The target was the energy transducer TonB from Balneatrix alpica: QAQAQAQAQAQAQAQAQAQAQAQAQAQAQQSASANRRASSILQAPRYVLGSAANPHPPYPERARRQGWQGQVVLGVWVNSNGEVVDIAVQQSSGYALLDRSALSTLKRWQFKPSGLARQHLPIRIEFRLDQ

The starting binder was a nanobody (VHH) of 123 residues: QVQLQESGGGLVQAGGSLRLSCAASGQIIFISRIGWFRQAPGKEREFVALIKLYLDRTYYADSVQGRFTISRDNAETTVYLQMNSLKPEDTAVYYCAAATAGPDRRASEYQYWGQGTQVTVSS

Numbering is sequential along each chain and follows no antibody scheme. All structures and binding effects here are model predictions, and experiments might show otherwise.

The site combined a target strand, V85 to V89, with a helix bearing D99, L103 and K107. From the binder's CDR1, I29 and F30 lay against target V89, while R33 formed a salt bridge with target D86. In CDR2, Y54 and L55 reached both strand and helix, and in CDR3, P103 rested on target W77 and R118. Each step made one or more swaps in the template, the best design up to that point.

## Step 1: R57K

Binder R57, in CDR2, only grazed target V84 and V85. The R57K variant was predicted to bind about as strongly, and the template was kept. The pose shifted and the lysine found no lasting partner, suggesting that the arginine's contacts had mattered little.

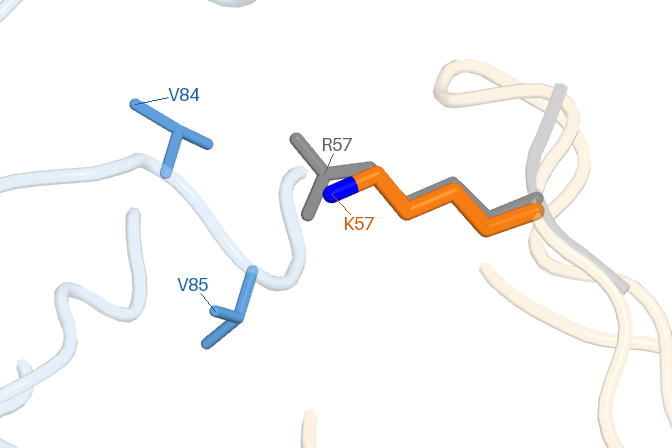
R57K beside target V84 and V85, with the old side chain in gray, the new one in orange and target residues in blue. Dashes in these pictures mark polar contacts in a single prediction; the text goes by what most predictions agree on, which may be fewer bonds.

## Step 2: S32Y

Binder S32, in CDR1, hydrogen-bonded to target D86. S32Y had a neutral influence on modelled binding and was not retained. The tyrosine covered target G75, W77 and D86 to A88, and bonded to the G75 backbone. These gains may have been offset by the loss of hydrogen bonds to D86 from binder S32 and G102.

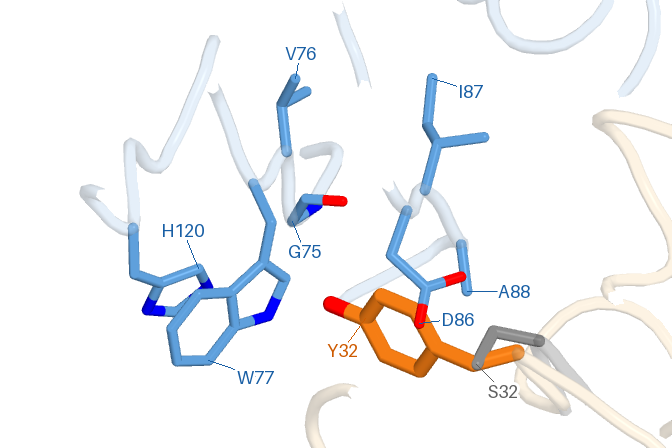
S32Y with target G75, W77 and D86 to A88.

## Step 3: F30Y+A101G

Binder F30 lay against target V89 and Q90, while A101, in CDR3, brushed target G75, W77, D86 and A88. F30Y+A101G made the nanobody a tighter binder in the prediction, and this variant became the template.

In a shifted pose, Y30 kept the V89 contact and hydrogen-bonded to the backbone of target S92. G101 remained peripheral, and binder S32 traded its bond to target D86 for contact with A88. The added hydroxyl is a plausible cause, but neither swap was tested alone.

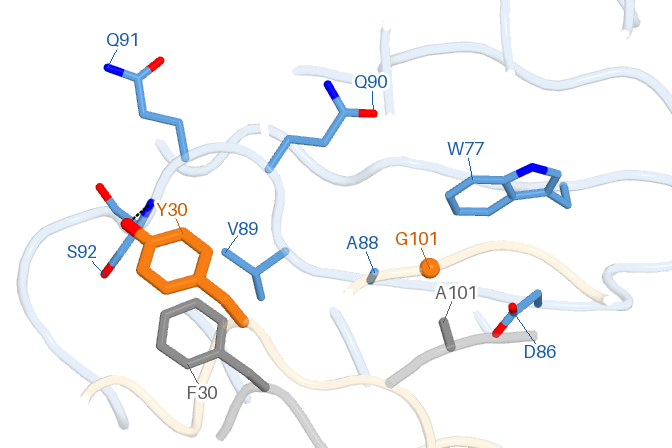
F30Y+A101G with target W77, D86 and A88 to S92.

## Step 4: R57I

Binder R57 still made only glancing contact with target V84 and V85. With R57I, computed binding appeared unaffected, and the template stood. Like lysine before it, isoleucine made no steady contact, which fitted a tolerant position at the rim.

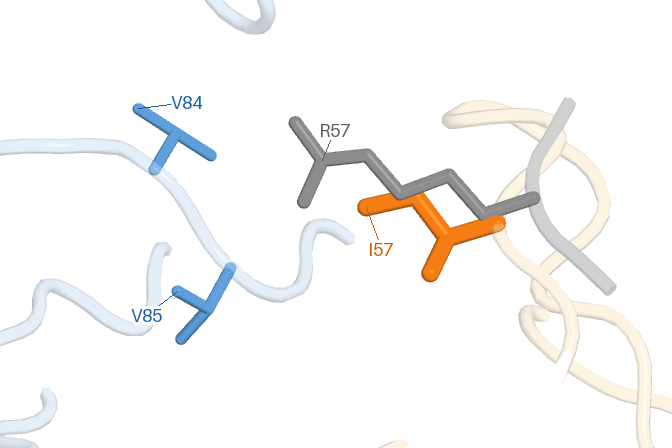
R57I near target V84 and V85.

## Step 5: L55S

Binder L55 nestled against target V85, D86, I87 and K107. For the L55S variant, predicted binding deteriorated sharply, and the swap was dropped. The variant could not be placed reliably, so its contacts were unknown. A small, polar serine presumably could not replace leucine's nonpolar cover of the strand.

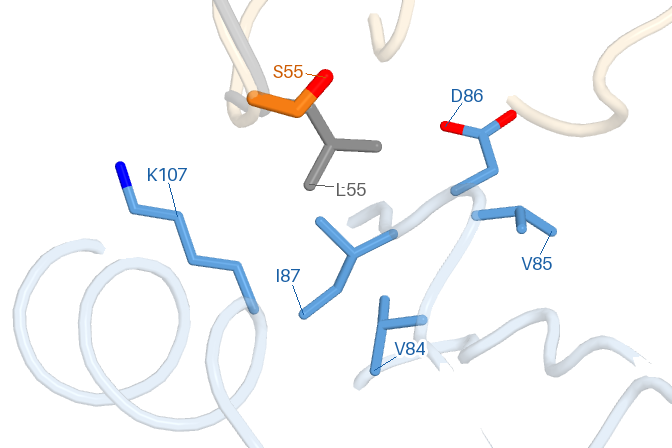
L55S laid onto the template's pose, with target V84 to I87 and K107.

## Step 6: S32T

Binder S32 now rested on target A88. The S32T variant was predicted to bind less strongly and was set aside. Threonine kept that contact, but the pose moved: binder I29 and Y30 gained contacts on the helix, while L55 lost target I87 and K107. The branched side chain may have nudged the binder into a poorer overall fit.

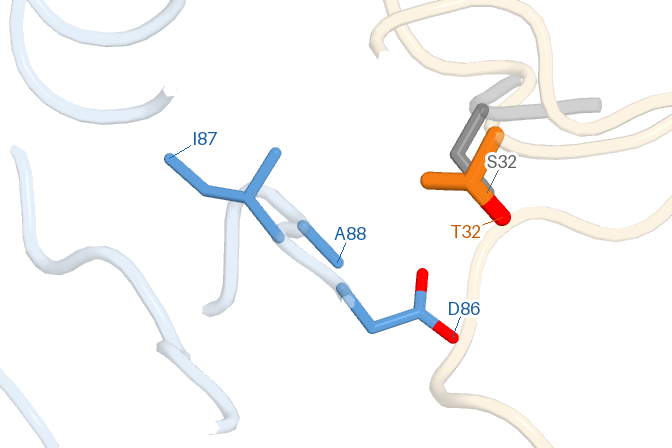
S32T beside target D86, I87 and A88.

## Step 7: L55I+G102F+E109D

Binder L55 touched target V85 to I87 and K107. In CDR3, the G102 backbone bonded to target D86, and E109 had no stable partner. L55I+G102F+E109D favored binding in the model, and all three swaps entered the template.

The pose shifted, and F102 spread over target G75, W77, D86, I87, A88 and H120. Binder Y30 now hydrogen-bonded to target S92 and D99, whereas I55 touched only target V85 and D109 stayed free. The small G75 and A88 probably left room for a ring beside W77, although this step alone could not apportion the credit.

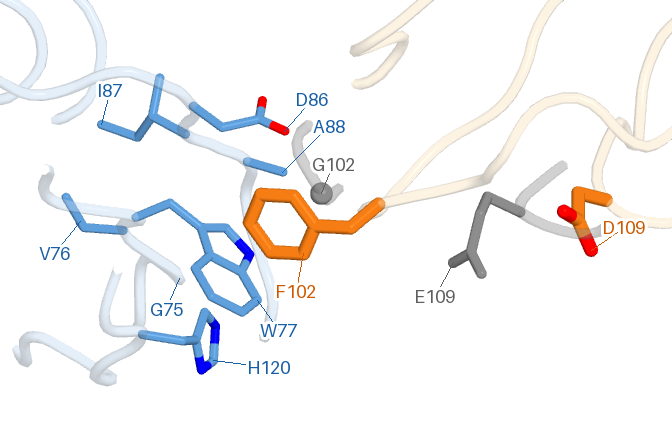
G102F and E109D, with target G75, W77, D86 to A88 and H120.

## Step 8: F102G

Binder F102 covered the target patch around G75, W77 and A88. F102G made the nanobody a looser binder in the prediction, so phenylalanine stayed. In a shifted pose, the glycine backbone bonded to target D86 and R118, while binder I29 lost target A96 and R100. This single reversal indicated that the ring contributed more than the polar contacts replacing it.

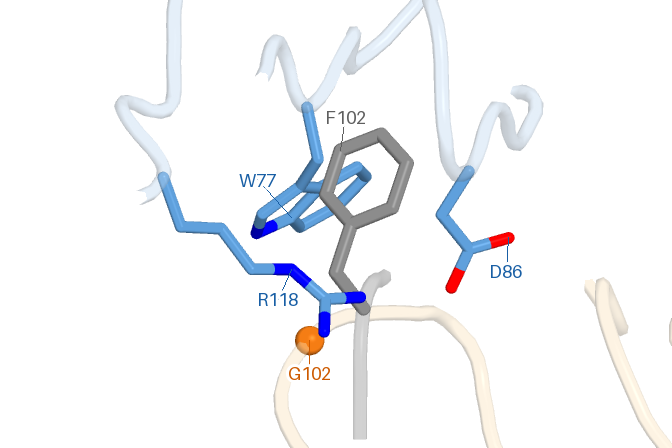
F102G with target W77, D86 and R118, the template laid onto the new pose.

## Step 9: Y30N+Y54R+F102I

Binder Y30 engaged target V89, S92 and D99; binder Y54 lay on target I87, A88 and L103; and F102 covered the W77 patch. With Y30N+Y54R+F102I, modelled binding appeared greatly diminished, and the template was kept. No dependable pose emerged. Removing three aromatic rings probably cost too much packing, though their shares could not be separated.

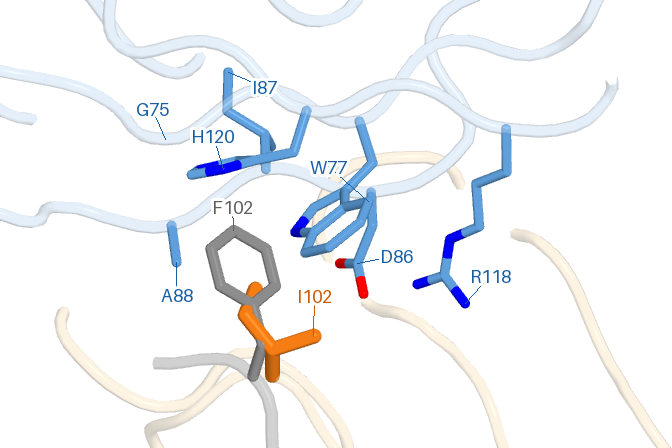
F102I with target G75, W77, D86 to A88, R118 and H120.

## Step 10: Y30R+R57Q+F102K

Binder Y30 bonded to target S92 and D99, R57 skimmed target V85, and F102 sat against target W77 and its neighbors. For Y30R+R57Q+F102K, predicted binding deteriorated steeply, and the variant was discarded. Its placement was too uncertain for contacts to be read. Flexible, charged chains were presumably poor substitutes for the two rings.

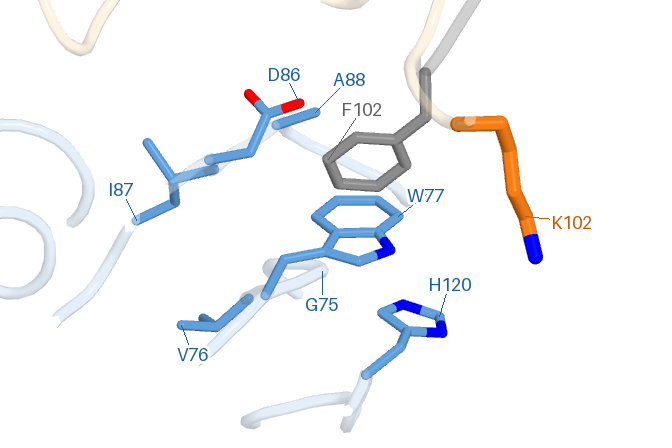
F102K with target G75 to W77, D86 to A88 and H120.

## Step 11: Y30F+K52R+F102R

Binder K52, in CDR2, formed a salt bridge with target D86, close to the like charge of target R118. Binder Y30 and F102 sat as before. The Y30F+K52R+F102R variant was expected to bind less strongly and was not adopted.

F30 touched target V89 and S92 without hydrogen bonds, and R52 lost steady contact. R102 left most of the patch to pair with target D86, but also lay against positively charged R118. The new salt bridge apparently did not repay the combined losses.

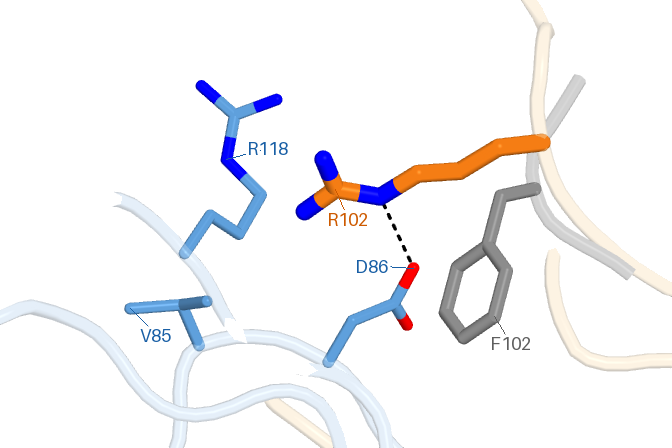
F102R with target V85, D86 and R118, the template laid onto the new pose.

## Step 12: Y30L+K52Y+F102N

In the template, Y30 bonded to target S92 and D99, K52 paired with target D86, and F102 filled the W77 patch. Y30L+K52Y+F102N strongly disfavored computed binding and was rejected. L30, Y52 and N102 merely touched target V89, D86 and W77, respectively. Losing hydrogen bonds, a salt bridge and broad packing together probably explained the drop.

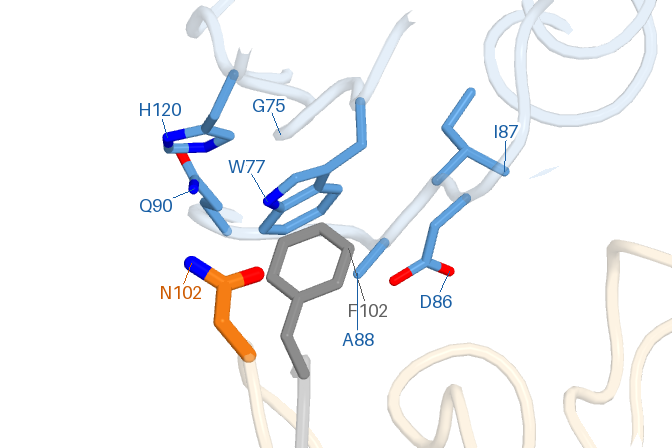
F102N with target G75, W77, D86 to A88, Q90 and H120.

## Step 13: Y54W

Binder Y54 rested on target I87, A88 and L103, between strand and helix. Y54W yielded a tighter binder in the model and was carried into the template. Tryptophan kept I87 and L103 but not A88, and binder I29 gained contact with L103. The larger ring may have covered this nonpolar surface more fully.

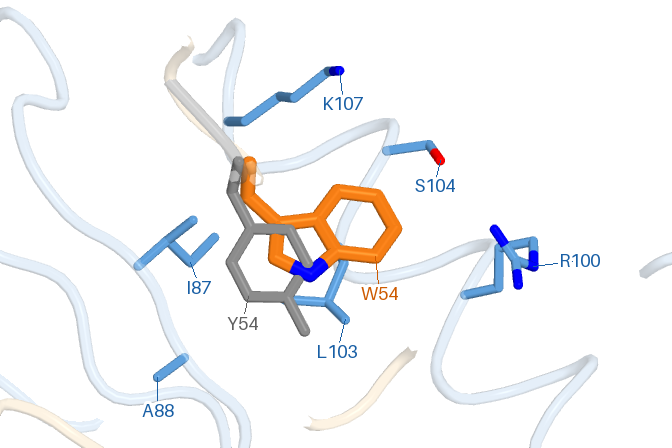
Y54W with target I87, A88, R100, L103, S104 and K107.

## Step 14: Y59N

Binder Y59, in CDR2, had no persistent contact with the target. In the presence of Y59N, predicted binding appeared unaffected, and tyrosine was kept. Asparagine likewise stayed off the interface, the likely reason for the indifference. Elsewhere, binder W54 gained target S104 and F102 lost target H120.

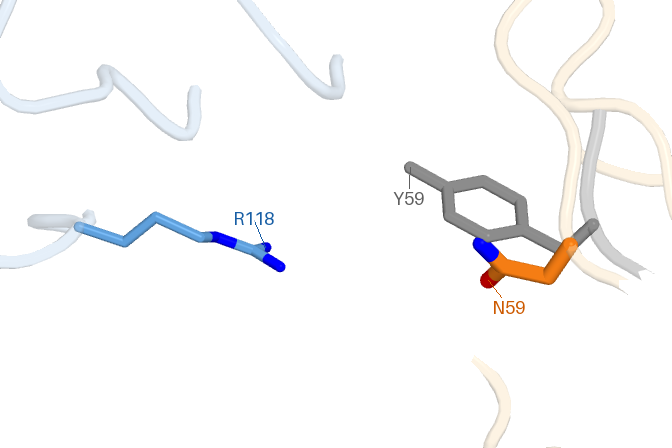
Y59N with target R118.

## Step 15: I29F+Y30D

Binder I29 lay along target A96, D99, R100 and L103, while Y30 touched target V89 and bonded to S92 and D99. For I29F+Y30D, modelled binding deteriorated severely, and the template stood.

The binder took a different pose, with F29 on target L116 and A117 and D30 bonded to target S80. Phenylalanine may have been too bulky for the helix contact, aspartate may have been repelled by D99, or both.

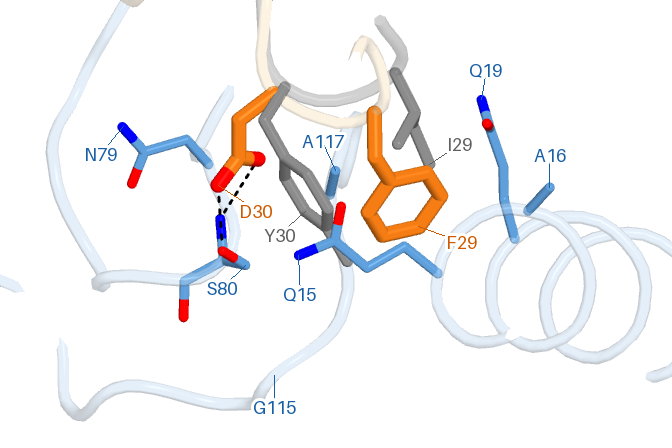
I29F+Y30D with target N79, S80, G115 and A117, the template laid onto the new pose.

## Step 16: W54Y+R57K+F102R

Binder W54 contacted target I87 and L103, R57 leaned on target V85, and F102 occupied the W77 patch. The W54Y+R57K+F102R variant was predicted to bind far less strongly and was dropped.

In a shifted pose, Y54 regained target A88 and a backbone hydrogen bond with K107, K57 had no steady partner, and R102 touched only target W77. Since R57K had earlier been neutral, the other two swaps were the likelier causes.

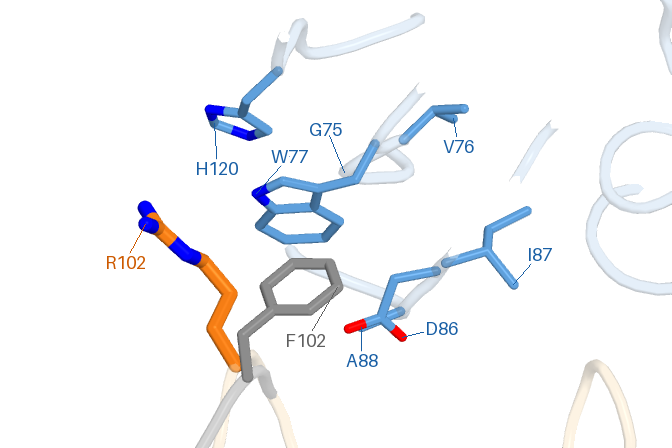
F102R with target G75 to W77, D86 to A88 and H120.

## Step 17: F102R

Binder F102 lay across target G75, W77, D86 to A88 and H120. F102R alone strongly disfavored predicted binding, and the template was retained. The pose shifted and arginine kept only W77, suggesting that a charged chain could not replace the ring. The milder loss in step 11 came in a different background, where R102 reached target D86.

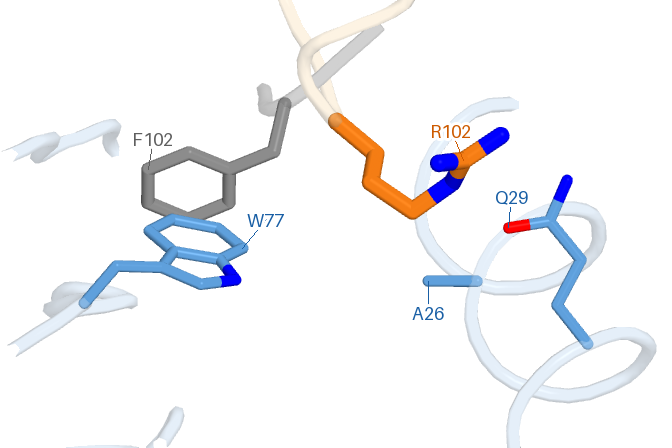
F102R with target A26, Q29 and W77, the template laid onto the new pose.

## The final design and the target's preferences

The best design was the template from step 13: QVQLQESGGGLVQAGGSLRLSCAASGQIIYISRIGWFRQAPGKEREFVALIKLWIDRTYYADSVQGRFTISRDNAETTVYLQMNSLKPEDTAVYYCAAATGFPDRRASDYQYWGQGTQVTVSS

It carried F30Y+Y54W+L55I+A101G+G102F+E109D and was predicted to bind far better than the start, with a confidently modelled interface.

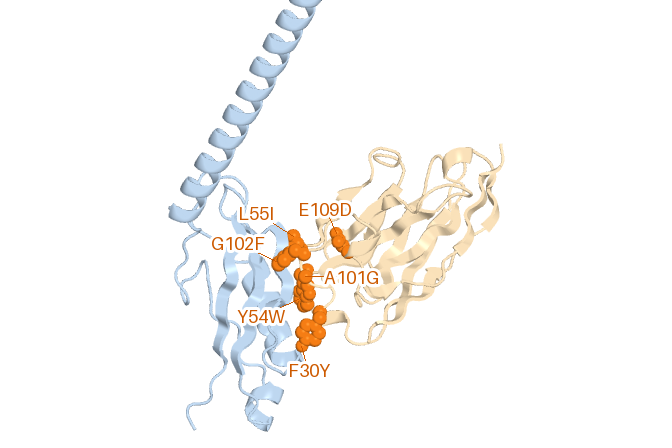
The final complex, with the target in pale blue, the binder in pale orange and side chains that differ from the start as orange spheres.

The predictions favored aromatic side chains at three binder positions. Phenylalanine at 102 covered the target's W77 patch, and tryptophan at 54 spanned target I87 and L103; single swaps supported both. Tyrosine at 30 combined packing on target V89 with hydrogen bonds to S92 and D99, although it was only changed alongside other residues. Around these, the favored design kept aliphatic side chains at 29 on the helix and 55 on the strand, with binder R33 and K52 pairing with target D86.

Binder positions 57 and 59 tolerated the single swaps tried, and reaching the W77 patch with tyrosine from position 32 brought no predicted gain. The predictions argued against glycine or arginine at 102, serine at 55, threonine at 32, the I29F+Y30D pair, and removing several interface rings at once.